# Fitting a nanobody to the helices and strand of a RelE/StbE toxin

How do you cover a greasy patch of protein while satisfying the polar groups around it? This site on a RelE/StbE family addiction module toxin, from the Terrabacteria group, poses that problem. Hydrophobic side chains lie among a lysine, a histidine and several glutamines, beside a strand whose backbone offers hydrogen bonds. Any polar group that a binder strips of water needs a new partner.

The target sequence: MNYQIKFIPEALNDMKRLDHSVQPQVVKGIQKVSQNPVSINQGGYGKPLGNKDGTNLAGLYKIKFRGIGIRVVYSVEEHDGVMNIIVVSVRADNQVYQEAAKRRTKHDL

The starting nanobody, 115 residues long: QLQLVESGGGLVQAGGSMRLSCAASRNIDDFPVGWHRQAPGKQRELVAKIFLSVTDYADSVKGRFTISRDNTKNTVYLQMNSLKVEDTAVYYCAAYDTLAGVEYWGQGTQVTVSS

Modelled complex:
């Protein structure tokens, strides 16, 4: 059924920094994806990441909120039913993905 | 450790109003907090939730109930207006620590709506 949503501390801070006008769309989008966050190639909502400019992002997924320019990067623990939110950002693509890789390593995700 | 204590329940006539309080033993500003209710013989259901600036409600209570919080008091409220007999239930406060992945529940407060 729904995966448990967990935030790493940095991602929770990212959420708090969002403008209140955009927080609802991001919260609801994360909740929708949590219903089946695995890869779209497996019938889920998850858009897998791979290598981006020499950064290994295998095993990570993104959510893109096109109208508000926000991206969410997350990982999935399929066996335990956990969706880990790693980054919530308005920033340019490369910096978001470098930050995601850094945070992933710090938190062993 | 987080303790949640609900208060404000009791007996009220249909059409009346009541405010429930959920007092937390420490800061819960960053926690998703929800009010749930369980009527006799029924499954527990989510009534309202608040996370950061985002609120959401069950269809059965939209327009009648309002969830809010006072972060200076570590307290979340449920304002219930235009109460109906079918709102009779034990109401529970739940807070979810998204960092730890742990959900905390209060012991509940009874709301009884008489016709």
């Amino acid at each position: 059924m729904n995966y448990q949503i967990k935030f790493i501390p940095e991602a929770l801070n990212d959420m708090k920094r969002l403008d209140h006008s955009v927080q609802p769309q991001v919260v609801k989008g994360i909740q929708k994806v949590s219903q089946n966050p695995v890869s779209i190639n497996q019938g889920g909502y998850g858009k897998p990441l791979g290598n981006k400019d020499g950064t290994n992002l295998a095993g990570l997924y993104k959510i893109k909120f096109r109208g508000i320019g926000i991206r969410v990067v997350y990982s999935v623990e399929e066996h335990d039913g956990v969706m880990n939110i790693i980054v919530v950002s308005v920033r340019a693509d490369n910096q978001v993905y470098q930050e995601a890789a850094k945070r992933r390593t710090k938190h062993d995700l | 450790q987080l303790q949640l204590v609900e208060s404000g329940g009791g007996l009220v006539q249909a059409g009346g109003s009541m405010r429930l309080s959920c007092a937390a033993s420490r800061n819960i500003d960053d926690f998703p907090v929800g009010w749930h209710r369980q009527a006799p013989g029924k499954q527990r259901e989510l009534v309202a939730k608040i996370f950061l600036s985002v609120t959401d409600y069950a269809d059965s209570v939209k327009g009648r109930f309002t969830i809010s919080r006072d972060n200076t008091k570590n307290t979340v409220y449920l304002q219930m207006n235009s109460l109906k007999v079918e709102d009779t239930a034990v109401y529970y406060c739940a807070a979810y620590d998204t960092l730890a992945g742990v959900e905390y529940w209060g012991q509940g407060t009874q709301v009884t709506v008489s016709s």

Every structure here, and every gain, loss or tie, is computed rather than measured. Residues are numbered sequentially along each chain, not by an antibody scheme.

At the start, all three binding loops reach the toxin. In CDR1, Asp30 forms a salt bridge with target Lys16. In CDR2, Phe51 lies against target Phe7, Leu12 and Val27, while Leu52, Ser53 and Val54 gather around target Gln23. In CDR3, Tyr96, Thr98 and Gly101 hydrogen-bond to the target strand, and Leu99 rests on target Pro9 and Leu12.

At each step, a script mutates the working design, meaning the best nanobody so far.

## What comes of leucine 52 to isoleucine and glycine 101 to valine?

Predicted affinity falls sharply, and the starting design stays. Leu52 touches target Met15 and Gln23, whereas Ile52 meets Leu12, Met15 and Lys16. Val101 loses glycine's backbone hydrogen bond to target Gln4. The nanobody also shifts, breaking the bond from Tyr96 to target Gln4 and the one from Ser53's backbone to target Gln23. New packing by CDR3 apparently cannot compensate.

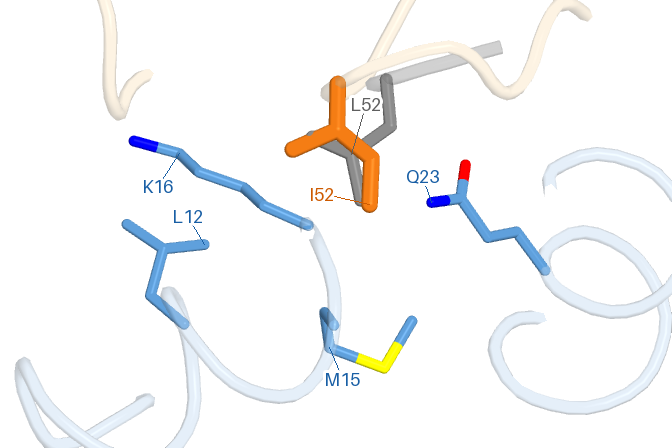
Leucine 52 to isoleucine, with the old side chain in gray, the new one in orange, and target Leu12, Met15, Lys16 and Gln23 in blue. Each close-up shows one of several predicted models, with close polar atoms joined by dashes; the text follows the consensus of the predictions, so the two can differ.

## How do valine 54 to glutamate and threonine 98 to tryptophan fare?

This variant is expected to be a weaker binder and is set aside. Glu54 keeps valine's contacts with target Pro24 and Val27 and trades Gln23 for Lys28. Trp98 lies against target Ile5 and Phe7 but lacks threonine's backbone bond to Phe7, and binder Phe51 loses touch with that residue too. The bulky indole may disturb the fit along the strand.

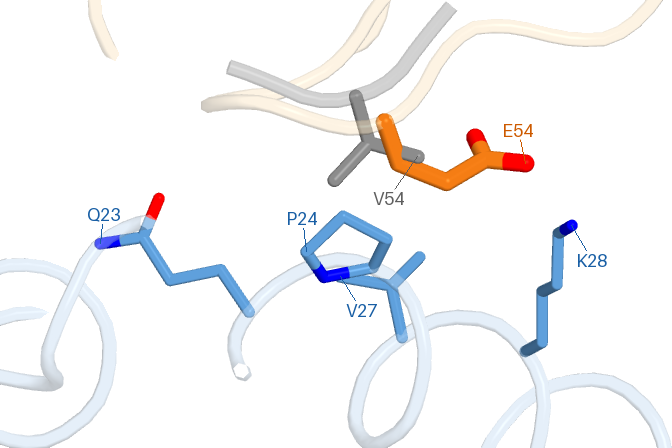
Valine 54 to glutamate, beside target Gln23, Pro24, Val27 and Lys28.

## What about aspartate 30 to threonine and phenylalanine 51 to isoleucine?

The modelled interface deteriorates severely, so neither is kept. The variant cannot be placed reliably, leaving no new contacts to inspect. It lacks both the charge that pairs with target Lys16 and the ring that spans target Phe7, Leu12 and Val27, and either loss could matter.

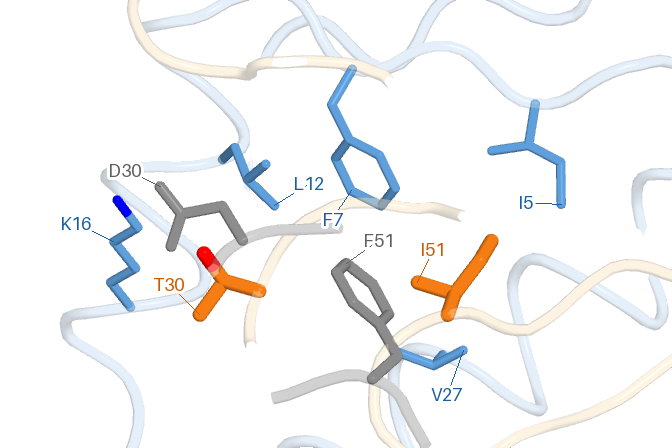
Phenylalanine 51 to isoleucine and aspartate 30 to threonine, with target Ile5, Phe7, Leu12, Lys16 and Val27.

## What follows from alanine 100 to arginine and glycine 101 to proline?

Computed binding goes down, and the pair is dropped. Ala100 grazes target Lys6, while Arg100 finds no lasting partner. Pro101 only brushes target Gln4, without glycine's hydrogen bond. Since valine also loses that bond, the loop may need glycine's small size or backbone freedom.

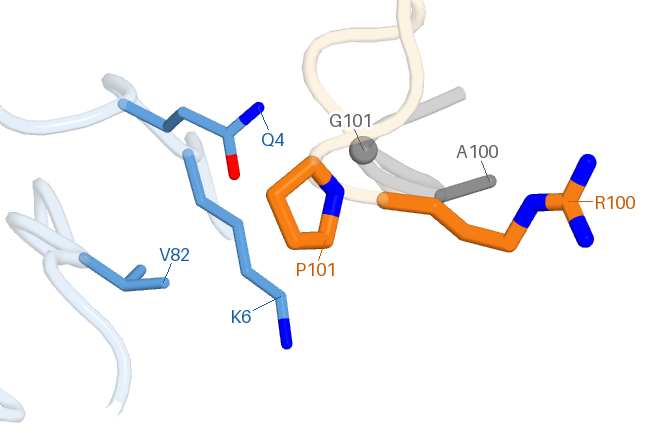
Glycine 101 to proline and alanine 100 to arginine, with target Gln4, Lys6 and Val82.

## Where do aspartate 30 to proline and leucine 52 to aspartate lead?

Predicted affinity decreases steeply, and the working design stands. No dependable binding arrangement emerges, so the explanation is an inference from chemistry. Proline cannot form the salt bridge to target Lys16, and aspartate brings a charge to the spot where leucine covers target Met15.

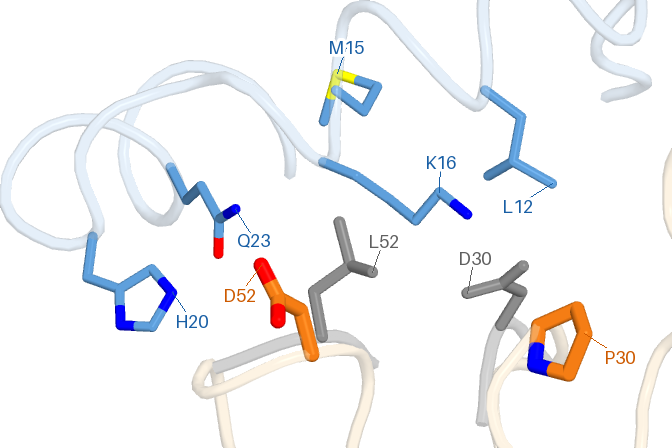
Aspartate 30 to proline and leucine 52 to aspartate, laid onto the earlier design's pose, with target Leu12, Met15, Lys16, His20 and Gln23.

## What do threonine 55 to isoleucine and glycine 101 to valine do?

Computed binding goes down a long way, and both are discarded. Neither side chain at binder position 55 holds a contact with the toxin. Val101 again gives up the hydrogen bond to target Gln4, and again the nanobody shifts. Binder Asp97 picks up a bond to Gln4, but Tyr96 loses its hold there. The repeated pattern casts suspicion on valine, although it is never tested alone.

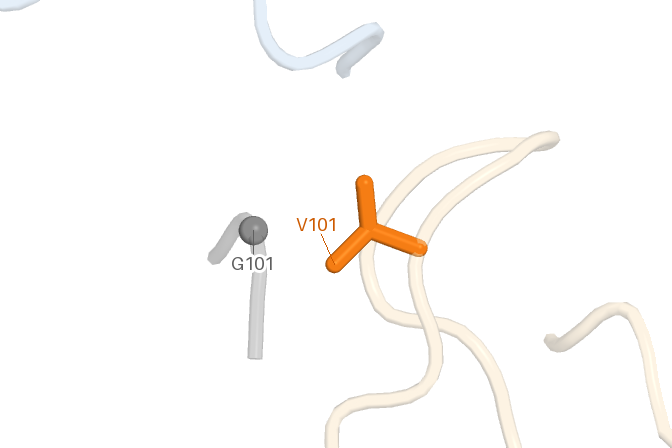
Glycine 101 to valine, with the old binder laid onto the new pose and no target residue near enough to draw.

## How about aspartate 30 to asparagine and alanine 100 to arginine?

Predicted affinity falls, so the working design is unchanged. Asn30 still touches target Leu12 but loses the packing and salt bridge with Lys16. Arg100, like alanine, merely skims target Lys6. Asparagine is close to aspartate in shape, which suggests that charge matters, though an arginine near a lysine may carry its own cost.

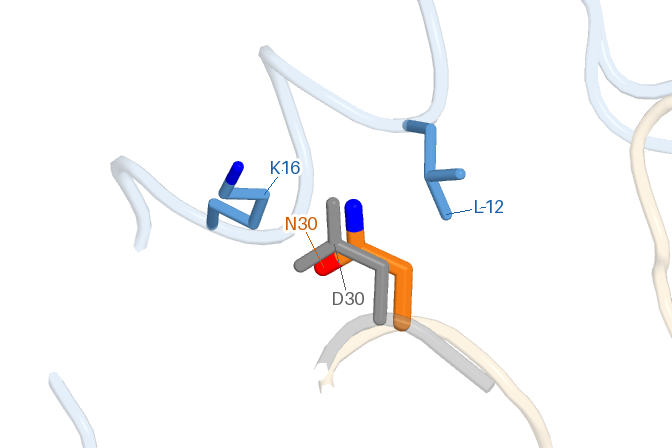
Aspartate 30 to asparagine, beside target Leu12 and Lys16.

## What happens with lysine 49 to leucine and leucine 99 to phenylalanine?

The result is expected to be a much weaker binder and is not kept. Beforehand, Lys49 lightly touches target Gln31, and Leu99 sits on target Pro9 and Leu12. Afterward, the nanobody's position is too uncertain for contacts to explain the loss.

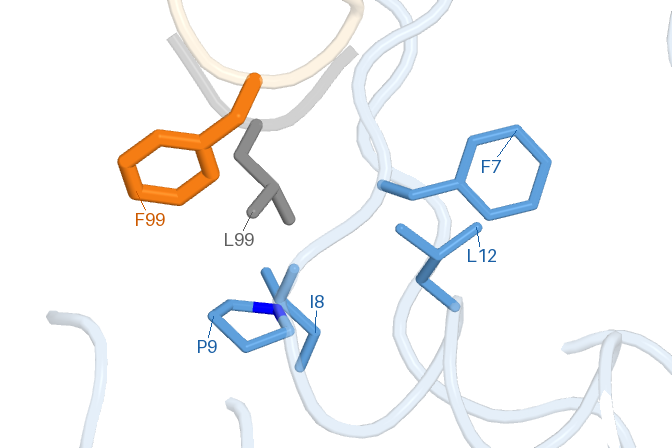
Leucine 99 to phenylalanine, with target Phe7, Ile8, Pro9 and Leu12.

## What comes of aspartate 29 to glutamate and valine 54 to alanine?

Predicted affinity rises sharply, and both mutations enter the working design. Asp29 has no stable partner, while the longer Glu29 just reaches target Lys16. Ala54 gives up valine's contact with target Gln23 but keeps Pro24 and Val27, and neighboring Ser53 gains a hydrogen bond to the backbone of target His20. A smaller side chain may let CDR2 settle more comfortably, but the credit belongs to the pair.

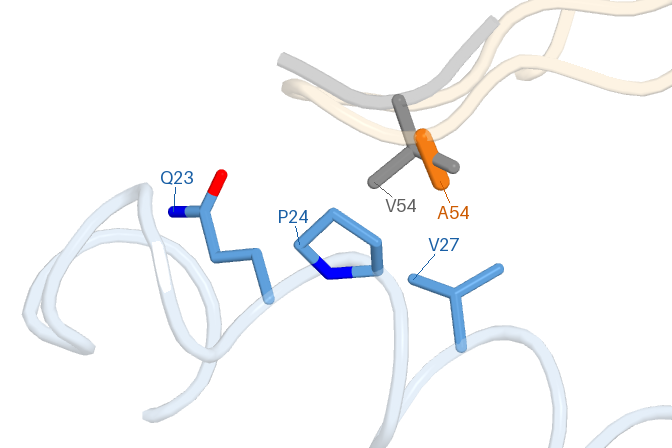
Valine 54 to alanine, beside target Gln23, Pro24 and Val27.

## How do aspartate 30 to asparagine and leucine 99 to tyrosine fare?

The modelled interface deteriorates badly, and neither carries forward. Asn30 stays against target Leu12 and Lys16 without a salt bridge, which binder Glu29 now makes instead. Leu99 covers target Phe7, Pro9 and Leu12 in the working design, whereas Tyr99 meets only Ile8 and Pro9. The replacement bridge apparently cannot offset the changes, perhaps because the ring leaves hydrophobic surface uncovered.

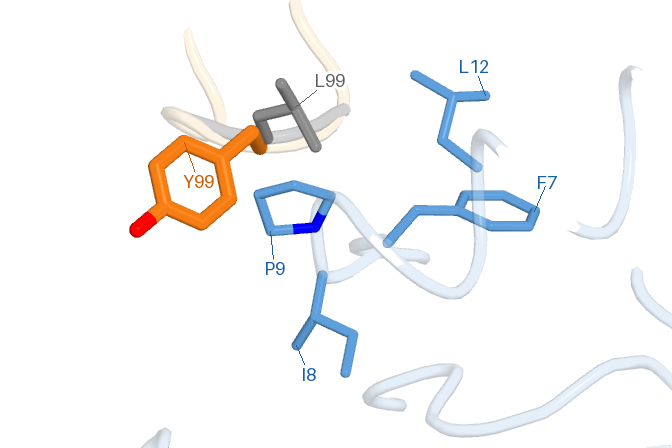
Leucine 99 to tyrosine, with target Phe7, Ile8, Pro9 and Leu12.

## What follows from phenylalanine 51 to valine and threonine 98 to glutamine?

Predicted affinity decreases greatly, and the pair is rejected. Val51 reaches target Val27 but no longer Phe7 or Leu12. Gln98 still hydrogen-bonds to target Phe7, though the backbone-to-backbone pairing is gone, and Ser53 loses its bond to target His20. Valine seems too short to replace the aromatic ring.

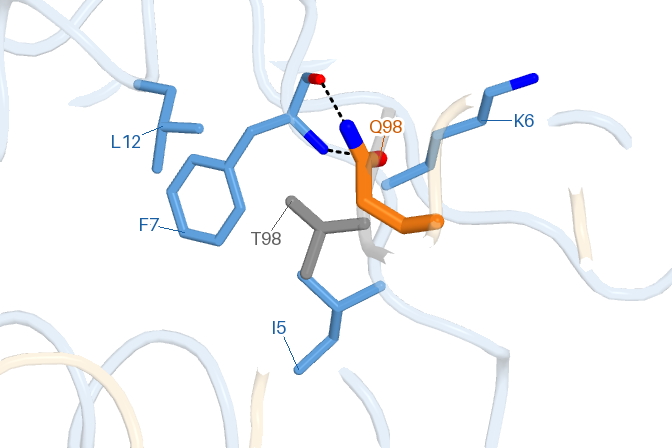
Threonine 98 to glutamine, with target Ile5, Lys6, Phe7 and Leu12.

## What do serine 53 to aspartate and leucine 99 to methionine do?

Computed binding goes down, so serine and leucine remain. Asp53 hydrogen-bonds to target His20 and nestles against His20, Gln23 and Pro24, but of serine's bonds to Gln23 it keeps only the backbone one. Met99 holds target Pro9 and Leu12 and lets go of Phe7. Partly burying a charge may cost more than the added packing returns.

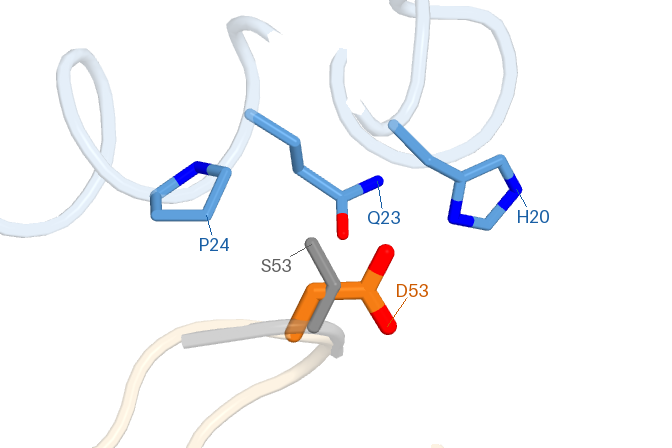
Serine 53 to aspartate, beside target His20, Gln23 and Pro24.

## Where do threonine 98 to proline and leucine 99 to lysine lead?

Predicted affinity is about the same, and the working design stays. Pro98 preserves the backbone bond to target Phe7 while its packing moves to Leu12. Lys99 retains target Pro9 and Leu12, plausibly through its hydrocarbon stem, but loses Phe7. Binder Tyr96 also stops leaning on target Ile5. The mutations could each be neutral, or they could cancel.

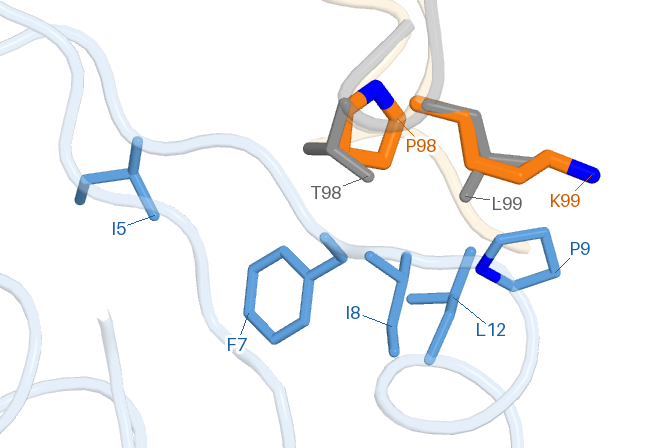
Leucine 99 to lysine and threonine 98 to proline, with target Ile5, Phe7, Ile8, Pro9 and Leu12.

## What about glutamate 29 to proline and leucine 99 to aspartate?

This variant is expected to be a far weaker binder and is dropped. Pro29 loses glutamate's light touch on target Lys16. Asp99 only grazes target Lys6, Phe7 and Pro9, where leucine sits firmly on Phe7, Pro9 and Leu12. A short, charged side chain is probably a poor cover for this nonpolar patch.

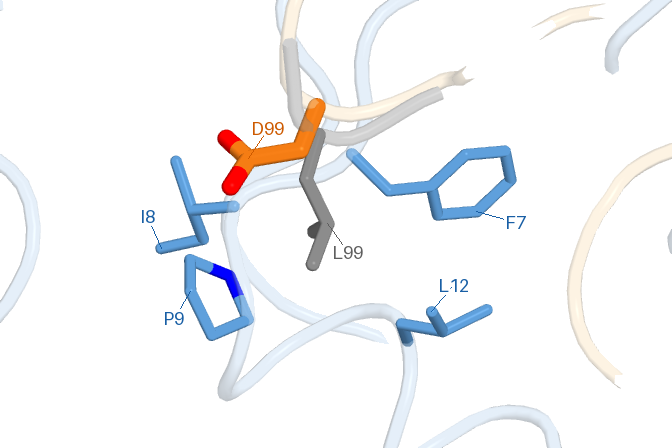
Leucine 99 to aspartate, with target Phe7, Ile8, Pro9 and Leu12.

## What happens with proline 32 to valine and threonine 98 to proline?

The modelled interface improves, and both mutations join the working design. The contacts do not explain why: binder position 32 has no lasting partner before or after, and Pro98 keeps threonine's packing and backbone bond with target Phe7. Proline may stiffen CDR3 in a useful shape, or valine may adjust CDR1.

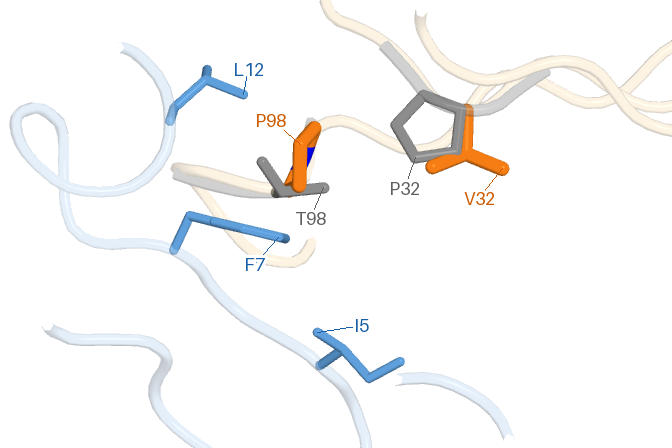
Threonine 98 to proline and proline 32 to valine, with target Ile5, Phe7 and Leu12.

## How about tyrosine 96 to phenylalanine and proline 98 to valine?

Computed binding holds roughly level, and the pair is not adopted. Lacking tyrosine's hydroxyl, Phe96 stays on target Gln4 but loses both the packing and the hydrogen bond with Ile5. Val98 maintains proline's interactions with target Phe7 and adds Leu12, which may balance that loss.

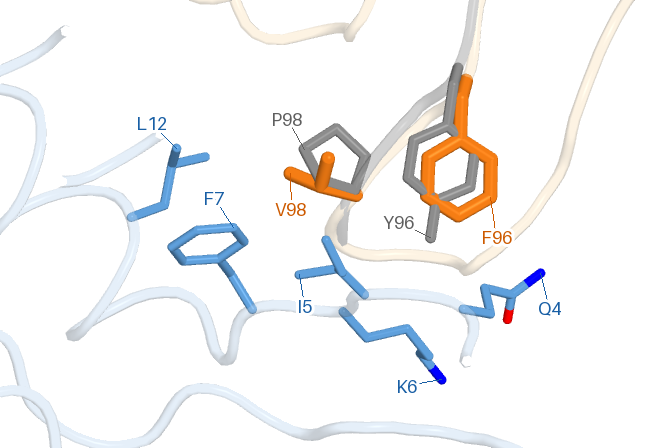
Proline 98 to valine and tyrosine 96 to phenylalanine, with target Gln4, Ile5, Lys6, Phe7 and Leu12.

## What do phenylalanine 51 to leucine and tyrosine 96 to valine bring?

Predicted affinity falls steeply, so both aromatic residues stay. Leu51, like valine before it, keeps only target Val27 and abandons Phe7 and Leu12. Val96 loses tyrosine's hold on target Gln4 and Ile5. Binder Leu52 gains a contact with target Lys16, apparently too little to replace the reach of the rings.

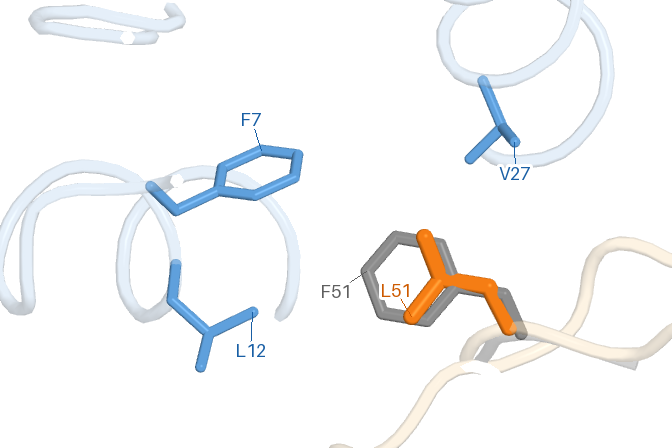
Phenylalanine 51 to leucine, beside target Phe7, Leu12 and Val27.

## What does this target want from a binder?

The best design overall: QLQLVESGGGLVQAGGSMRLSCAASRNIEDFVVGWHRQAPGKQRELVAKIFLSATDYADSVKGRFTISRDNTKNTVYLQMNSLKVEDTAVYYCAAYDPLAGVEYWGQGTQVTVSS

It carries aspartate 29 to glutamate, proline 32 to valine, valine 54 to alanine and threonine 98 to proline. It is expected to be a much stronger binder than the starting nanobody, and its interface is modelled with confidence.

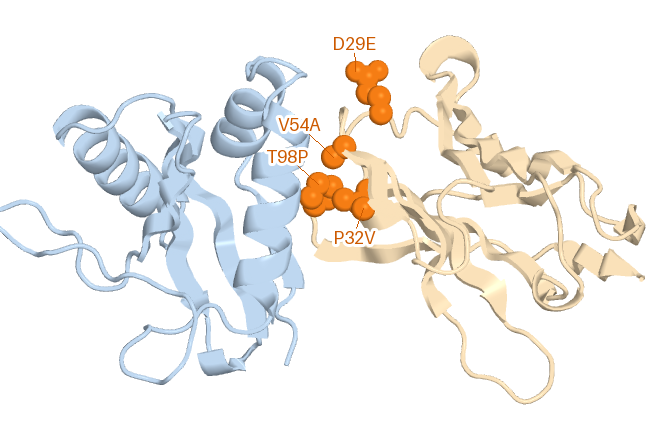
The final complex, with the target in pale blue, the binder in pale orange, and side chains that differ from the start as orange spheres.

The predictions favor a hydrophobic center, with aromatic Phe51 spanning target Phe7, Leu12 and Val27, Leu52 on target Met15, and Leu99 over target Phe7, Pro9 and Leu12. Around it, they favor a negative charge at binder position 30 for target Lys16, a small hydrogen-bonding Ser53 for target His20 and Gln23, and a compact Ala54, which arrives together with Glu29.

Along the target strand, they favor an aromatic ring at binder position 96, glycine at 101, and a residue at 98 that preserves backbone pairing with target Phe7, as threonine, proline and valine all do.

Because the mutations come in pairs, the warnings are inferences. Designs fare worse in the predictions when they remove the charge at 30, shrink the ring at 51, put aspartate at 52, 53 or 99, place an aromatic ring at 98 or 99, or replace Gly101.